Q: What chemical problem does this site on the bacterial ATP synthase epsilon chain pose for an antibody?

A: Its strands and loops mix greasy side chains with polar and acidic ones, so a binder must cover nonpolar surface without leaving buried polar groups unpaired. All structures and binding effects here are computed, so they are plausible estimates rather than measurements.

Q: The target sequence is: MAEAKKTIHLELITPSEIAIHRDVYSIIAPGIDGYLGILPGHTNLITSLKPGKLILKFGEEEKVLRIGSGYLEVTPAQVILLTEFVKVSEEEREEMEKWAIEYEPHE

The starting Fv, numbered sequentially along each chain, is: VH: QVQLVQSGAEVKKPGASVKVSCKGSGYIFSNSLMHWVRQAPGQRLEWIGEINTGEGRTKYNQKFKGRVTLTVDISASTAYMELSSLRSEDTAVYYCARLELRRAELIWGQGTLVTVSS VL: DVVMTQSPLSLPVTPGEPASISCRSSQSLLDGDGFNFLNWYLQKPGQSPQLLIYGIPLRASGVPDRFSGSGSGTDFTLKISRVEAEDVGVYYCMQRTIDGVTFGQGTKVEIK

Backbone model:
């Protein structure tokens, strides 16, 4: 009955270990020139990110992560977000691990 | 497979300009950050600048600002680095390098030797 | 401006023995507003640089287990547990920030 929502495949990559491999409905990221929003079907893009909030929408929920500097690449297949760190509380980490499929960063 | 193929070696006189080309293949050319790096004989690798091939936005190492211009021709999948007012100290191998985000890796072209001599 | 300082600058080695290369940043790689991944490259004679280590400890695809990276803050180390003849060349550490890229001076590894 409910209309299926289009999603974006996000891969969030840090040097140390946190890898988020998750379909989300939208991504709001702190671009160098201001915040930018990525929805399904967004055109190809690569841009720099500054430290700030990363906002991910999962159905009715939003998750706000604090990230460091990095880069964002949008392709038809996926969004790759490379950042120097992700700051989450221990409670948020436990919840997010339910949504992550693989923790090890890979080329 | 990602490849960056650069133009051939050049010999220039002091005061001239050089324009090095870098043709990319195996990826979406207009969706990349292309870096330029040089290496003088016996010297460290030295970053010149970068260009966002889709937006045309550039960043330059302050040392080269005013003498270097980075451009792209999207239809030819080719990036260019032009360095003007050449000096003997500009003799180096010049590399283009594409940023691959998953590993924060620069994927390098083969290099272009530019020799500046009288 | 971040300065990356490598030591030693020249490292003669005997095959089968370990080797260690140090890289020191003038500023902590975790303190800036920039992109602070530390990578290690090997440049063999006549070739462009090849990635060995990224993100401080992570080996690039196809890089043997004998290579390892470590460190934090301002001090980083590349170790080769057992040097092989094919490991000769110049090793560079590299830092990326939002403002640009900085390389160390290079460490020339050669068979003595």
């Amino acid at each position: 009955m409910a209309e299926a929502k289009k999603t974006i495949h996000l891969e969030l990559i840090t040097p140390s270990e946190i890898a988020i491999h998750r379909d989300v409905y939208s991504i709001i990221a702190p671009g160098i020139d201001g915040y930018l929003g990525i929805l399904p079907g967004h055109t190809n893009l690569i841009t720099s990110l500054k430290p700030g909030k990363l906002i991910l929408k999962f159905g009715e929920e939003e998750k706000v992560l604090r990230i460091g500097s990095g880069y964002l690449e949008v392709t038809p297949a996926q969004v790759i977000l490379l950042t120097e760190f992700v700051k989450v509380s221990e409670e948020e980490r436990e919840e997010m691990e339910k949504w992550a499929i693989e923790y090890e960063p890979h080329e | 497979q990602v490849q960056l193929v650069q133009s051939g070696a050049e010999v220039k006189k002091p005061g001239a300009s050089v324009k090095v080309s870098c043709k990319g293949s195996g990826y979406i050319f207009s969706n990349s950050l292309m870096h330029w790096v040089r290496q003088a004989p016996g010297q460290r690798l030295e970053w010149i600048g970068e260009i966002n091939t889709g937006e045309g936005r550039t960043k330059y190492n302050q040392k080269f600002k005013g003498r270097v211009t980075l451009t792209v021709d999207i239809s030819a999948s080719t990036a260019y680095m032009e360095l003007s007012s050449l000096r003997s100290e500009d003799t180096a191998v010049y590399y283009c390098a594409r940023l691959e985000l998953r590993r924060a890796e620069l994927i390098w072209g083969q290099g272009t030797l530019v020799t500046v001599s009288s | 401006d971040v300065v990356m300082t490598q030591s030693p600058l020249s490292l003669p080695v005997t095959p089968g023995e370990p080797a260690s290369i140090s890289c020191r940043s003038s500023q902590s790689l975790l303190d800036g507003d920039g992109f602070n991944f530390l990578n290690w490259y090997l440049q063999k004679p006549g070739q462009s640089p090849q990635l060995l280590i990224y993100g401080i400890p992570l080996r690039a695809s196809g890089v043997p287990d004998r290579f390892s990276g470590s460190g934090s803050g301002t001090d980083f180390t590349l170790k080769i547990s057992r040097v092989e003849a094919e490991d000769v060349g110049v090793y560079y550490c590299m830092q990326r920030t939002i403002d640009g890229v900085t390389f160390g001076q290079g460490t020339k590894v050669e068979i003595k």

What does VL R96G, in CDR-L3, do?

A: It is predicted to be harmful. VL Arg96 only grazes target Tyr71, yet with glycine the complex cannot be modelled reliably. Removing the side chain may leave a gap or loosen the loop.

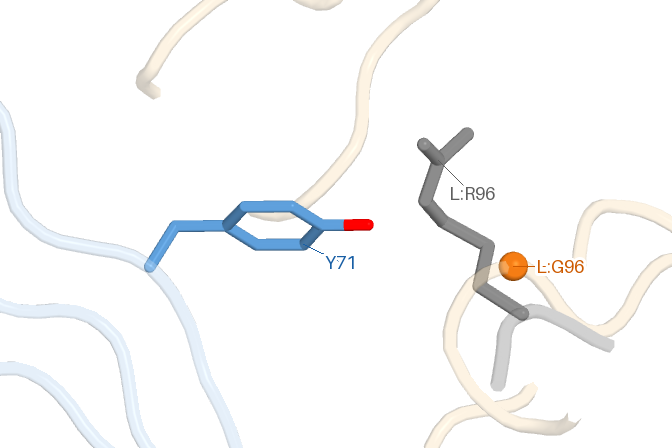
VL R96G overlaid on the earlier pose, with the old side chain gray, the new residue orange and target Tyr71 blue. Throughout, dashed lines are the polar contacts of just the one model drawn; some don't hold up in repeat predictions, and the text doesn't count them.

Q: And VH L33P, in CDR-H1?

A: Predicted affinity decreases. VH Leu33 rests against target Ile46 and Tyr71, while the proline variant has no dependable placement. Proline probably gives up that nonpolar reach and may distort the backbone.

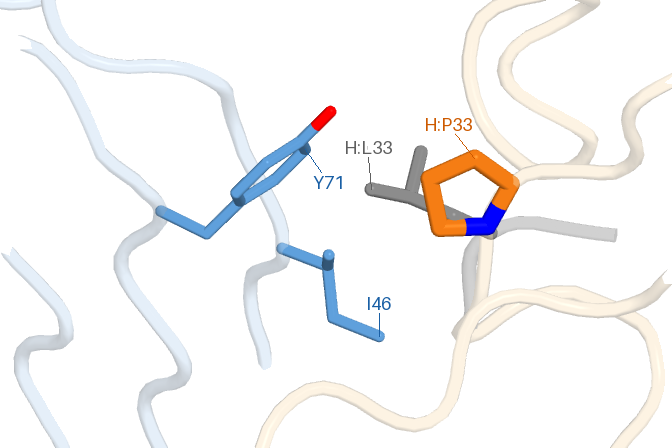
VH L33P with target Ile46 and Tyr71.

Q: What about VL D33L, in CDR-L1?

A: This is predicted to be neutral and is not kept. Neither residue holds a consistent target contact. Elsewhere, VL Phe35 gains contact with target Ser69, while VH Leu101 loses target Leu72.

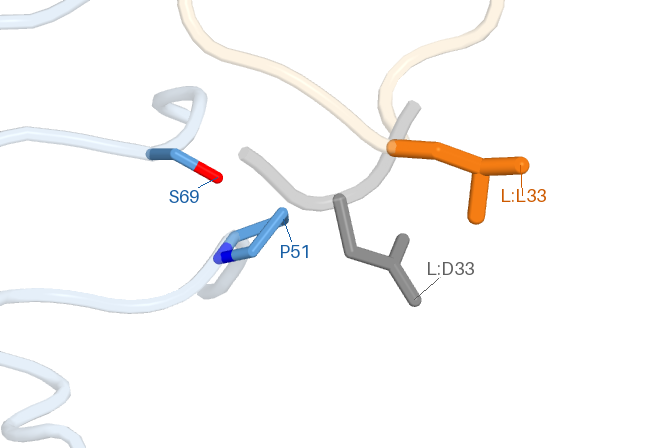
VL D33L with target Pro51 and Ser69.

Q: How does VH N31D, in CDR-H1, fare?

A: It is predicted to be deleterious. VH Asn31 lies against target Asn44 and Leu45 and hydrogen-bonds to the target backbone at Leu45, Ile46 and Val74. Aspartate has a similar shape but cannot donate side-chain hydrogen bonds, which may explain why its complex is uncertain.

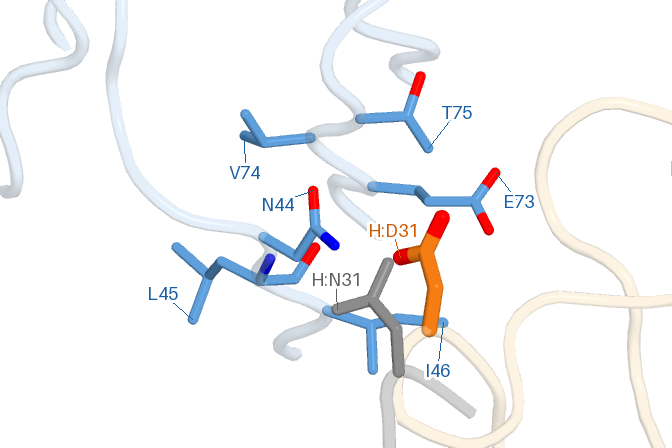
VH N31D overlaid on the earlier pose, near target Asn44, Leu45, Ile46 and Val74.

Q: And VH N52F, in CDR-H2?

A: Predicted affinity falls. VH Asn52 hydrogen-bonds to the backbone of target Ile46. A phenyl ring cannot make that bond and needs more room, and no convincing arrangement emerges.

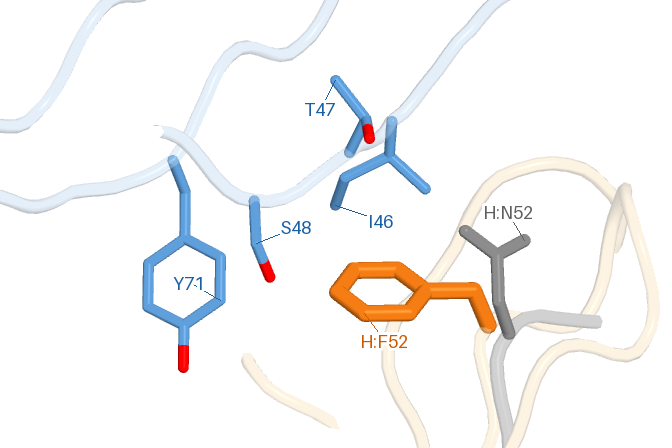
VH N52F overlaid on the earlier pose, with target Ile46, Thr47, Ser48 and Tyr71.

Q: What happens with VL S61N, in CDR-L2?

A: The mutation is predicted to be harmless, but is not carried forward. Neither polar side chain engages the target steadily, although VH Leu101 again loses target Leu72.

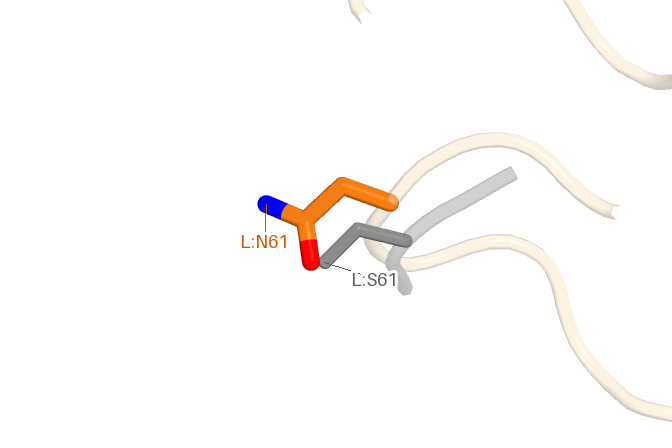
VL S61N, with the old binder overlaid on the new pose and no target residue close enough to draw.

Q: What about VH L33D?

A: It is predicted to be harmful, and the binding geometry becomes unclear. Aspartate puts a charge where leucine meets target Ile46 and Tyr71. Together with proline, this suggests a need for leucine's nonpolar bulk.

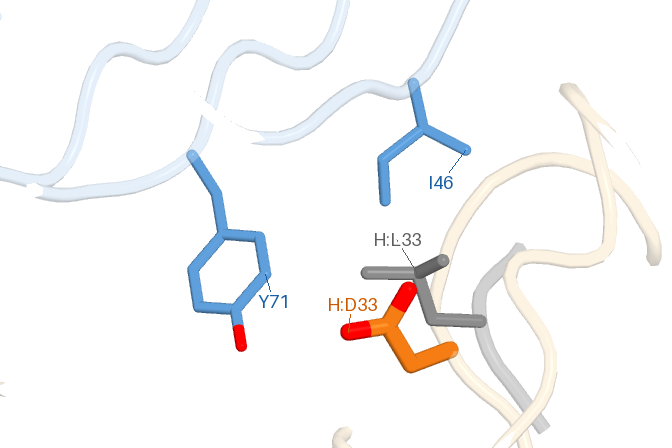
VH L33D overlaid on the earlier pose, with target Ile46 and Tyr71.

Q: And VH R57Y, in CDR-H2?

A: Predicted affinity decreases. VH Arg57 forms a salt bridge with target Asp33. Uncharged tyrosine cannot replace that pairing, a likely reason the variant finds no reliable fit.

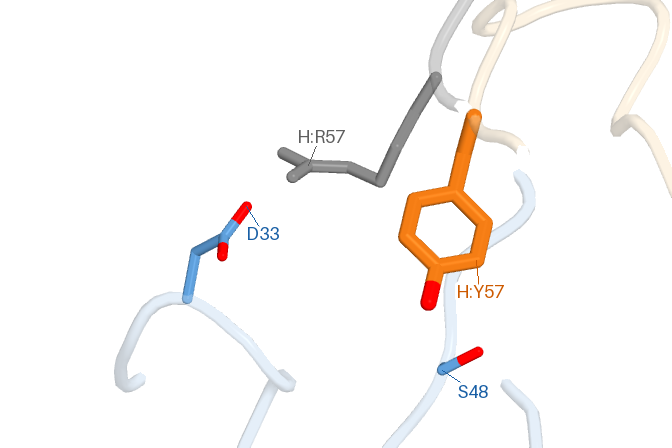
VH R57Y overlaid on the earlier pose, with target Asp33 and Ser48.

Q: What does VL I98Y, in CDR-L3, do?

A: This variant is predicted to be deleterious. VL Ile98 makes a nonpolar contact with target Ile32, whereas tyrosine's contacts cannot be assigned with confidence. Its hydroxyl, or its fit among the present neighbours, may be at fault.

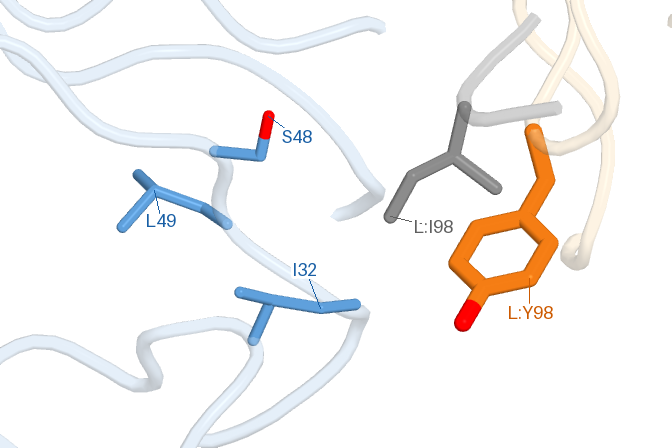
VL I98Y overlaid on the earlier pose, with target Ile32, Ser48 and Leu49.

Q: And VH R103H, in CDR-H3?

A: Predicted affinity drops, and the complex becomes uncertain. VH Arg103 has no consistent target partner in this design, so its contacts do not explain the result.

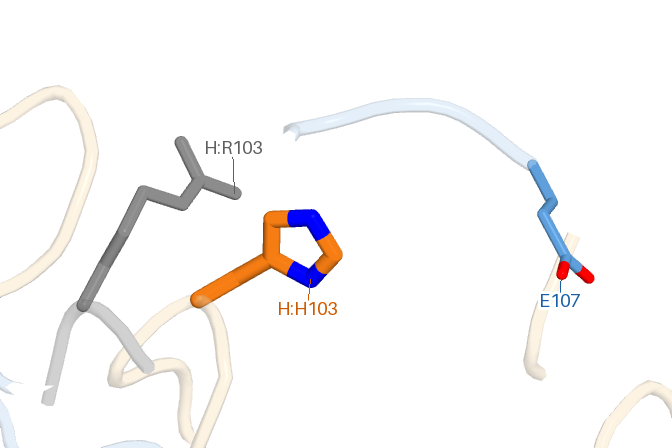
VH R103H with target Glu107.

Q: How about VH L99V, in the same loop?

A: It is predicted to be harmful. VH Leu99 leans on target Tyr71, and the valine variant has no trustworthy placement. Valine is also nonpolar, but may be too short to reach the ring.

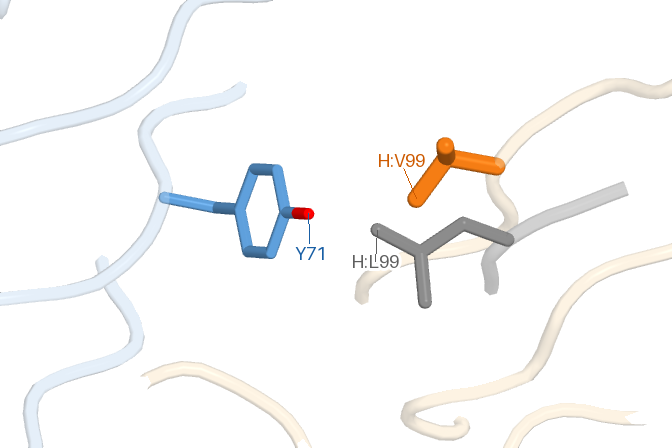
VH L99V with target Tyr71.

Q: What does VH N52D do?

A: Predicted affinity decreases, with no dependable model of the complex. Aspartate keeps asparagine's size but, like phenylalanine, lacks its amide. Both results suggest that donating a hydrogen bond to the target Ile46 backbone matters.

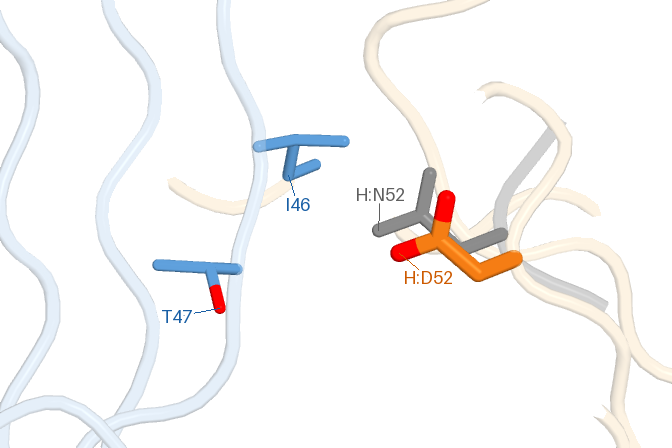
VH N52D overlaid on the earlier pose, with target Ile46 and Thr47.

Q: And VL R96F?

A: It is predicted to be beneficial, and replaces the start as the best design so far. Where arginine only brushes target Tyr71, phenylalanine sits against both Tyr71 and Leu82, although VH Leu101 loses target Leu72 and Glu73. The ring plausibly fills a nonpolar space that arginine suits poorly and glycine leaves empty.

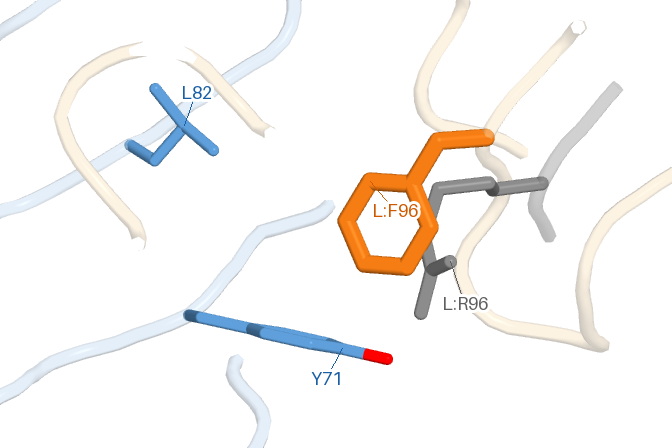
VL R96F with target Tyr71 and Leu82.

Q: On that background, what does VH S32A, in CDR-H1, do?

A: Predicted affinity is about unchanged, so serine stays. Both small residues just skim target Ile46, suggesting that the hydroxyl contributes little.

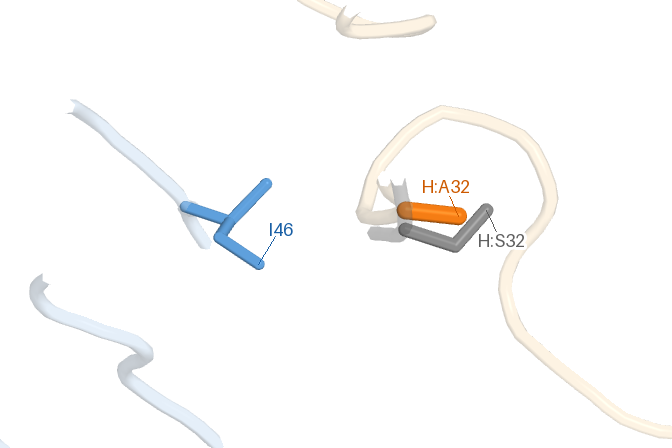
VH S32A with target Ile46.

Q: And VH S32H?

A: That is predicted to be strongly deleterious. Serine's light touch on target Ile46 gives way to an uncertain complex. Since alanine is tolerated, histidine is probably too bulky between VH Asn31 and Leu33.

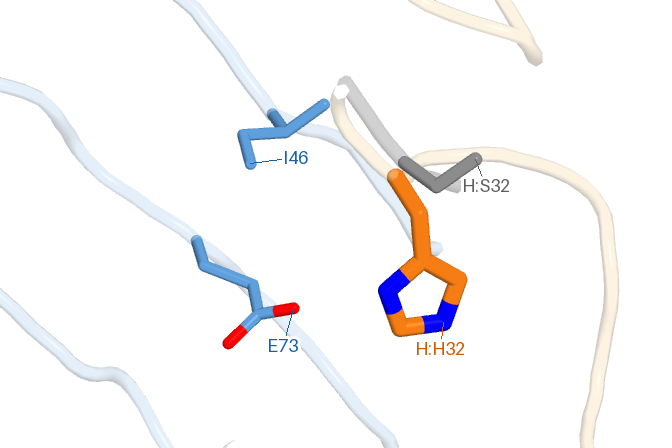
VH S32H overlaid on the earlier pose, with target Ile46 and Glu73.

Q: What about VH G54N, in CDR-H2?

A: Predicted affinity increases, and the mutation joins VL R96F in the best design so far. Glycine has no lasting target contact, whereas asparagine settles against target Ile46, as VH Asn31 now does too. Fuller coverage of that side chain may account for the gain.

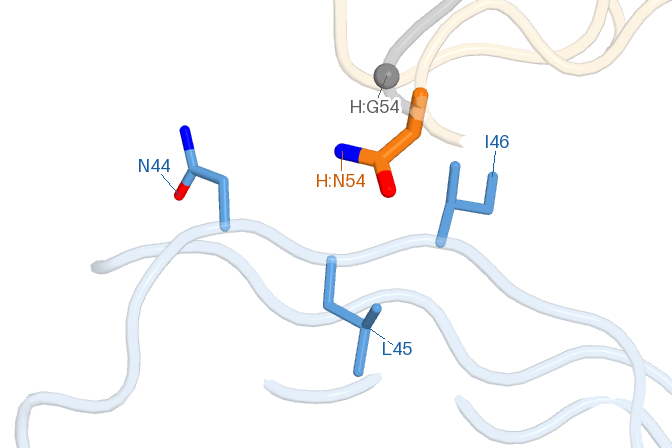
VH G54N with target Asn44, Leu45 and Ile46.

Q: And VH E50L, also in CDR-H2?

A: It is predicted to be harmful, so glutamate stays. VH Glu50 hydrogen-bonds to target Tyr71, which leucine hardly reaches, and the bond from VH Lys59 to that tyrosine also disappears. Its hydroxyl seems to need polar partners even though its ring favors nonpolar ones.

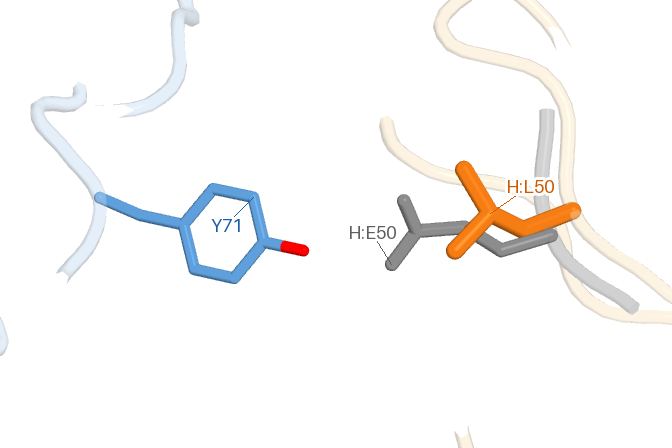
VH E50L with target Tyr71.

Q: How does VL I98F fare?

A: It is predicted to be helpful and is kept. In the best design so far, VL Ile98 lies against target Ser69, Gly70 and Tyr71, rather than Ile32 as at the start. Phenylalanine retains these and adds target Leu82, Thr83 and Glu84. Meanwhile, VH Leu99 regains target Tyr71 and VH Leu101 loses target Ile46.

The broader ring probably covers this surface better. Tyrosine's opposite result could reflect its hydroxyl or the presence of VL Arg96 in that variant, and the comparison cannot separate them.

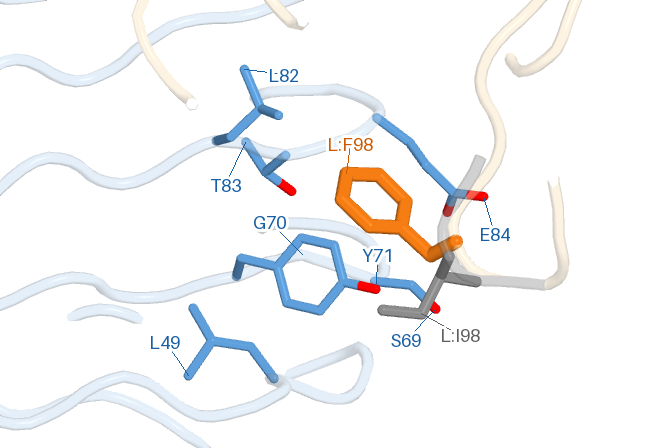
VL I98F with target Ser69, Gly70, Tyr71, Leu82, Thr83 and Glu84.

Q: Which design is best overall?

A: The one combining VL R96F + VH G54N + VL I98F. It is predicted to be far better than the start, with a confidently modelled interface. Its sequence is: VH: QVQLVQSGAEVKKPGASVKVSCKGSGYIFSNSLMHWVRQAPGQRLEWIGEINTNEGRTKYNQKFKGRVTLTVDISASTAYMELSSLRSEDTAVYYCARLELRRAELIWGQGTLVTVSS VL: DVVMTQSPLSLPVTPGEPASISCRSSQSLLDGDGFNFLNWYLQKPGQSPQLLIYGIPLRASGVPDRFSGSGSGTDFTLKISRVEAEDVGVYYCMQFTFDGVTFGQGTKVEIK

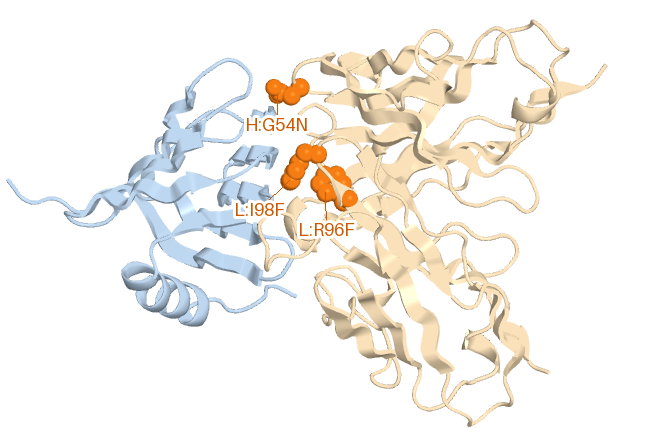
The final complex, with the target pale blue, the binder pale orange and side chains that differ from the start as orange spheres.

Q: What does this target want from a binder?

A: The predictions favor surrounding the ring of target Tyr71 with nonpolar side chains: leucines at VH 33, 99 and 101, and phenylalanines at VL 96 and 98. Its hydroxyl pairs with VH Glu50 and Lys59. VL Phe37 extends the aromatic cover over target Pro15, Leu82 and Thr83.

Around target Ile46, they favor asparagines at VH 31 and 52 for backbone hydrogen bonds, another at VH 54 for added contact, and a small residue at VH 32. Arginines meet the acidic groups, with VH Arg57, Arg102 and Arg103 pairing with target Asp33, Glu11 and Glu107, respectively, in the final model.

They disfavor bulk at VH 32 most strongly. They also argue against replacing the amides at VH 31 and 52, shortening the leucines at VH 33 and 99, giving up the arginines at VH 57 and 103, emptying VL 96, or making VH 50 nonpolar.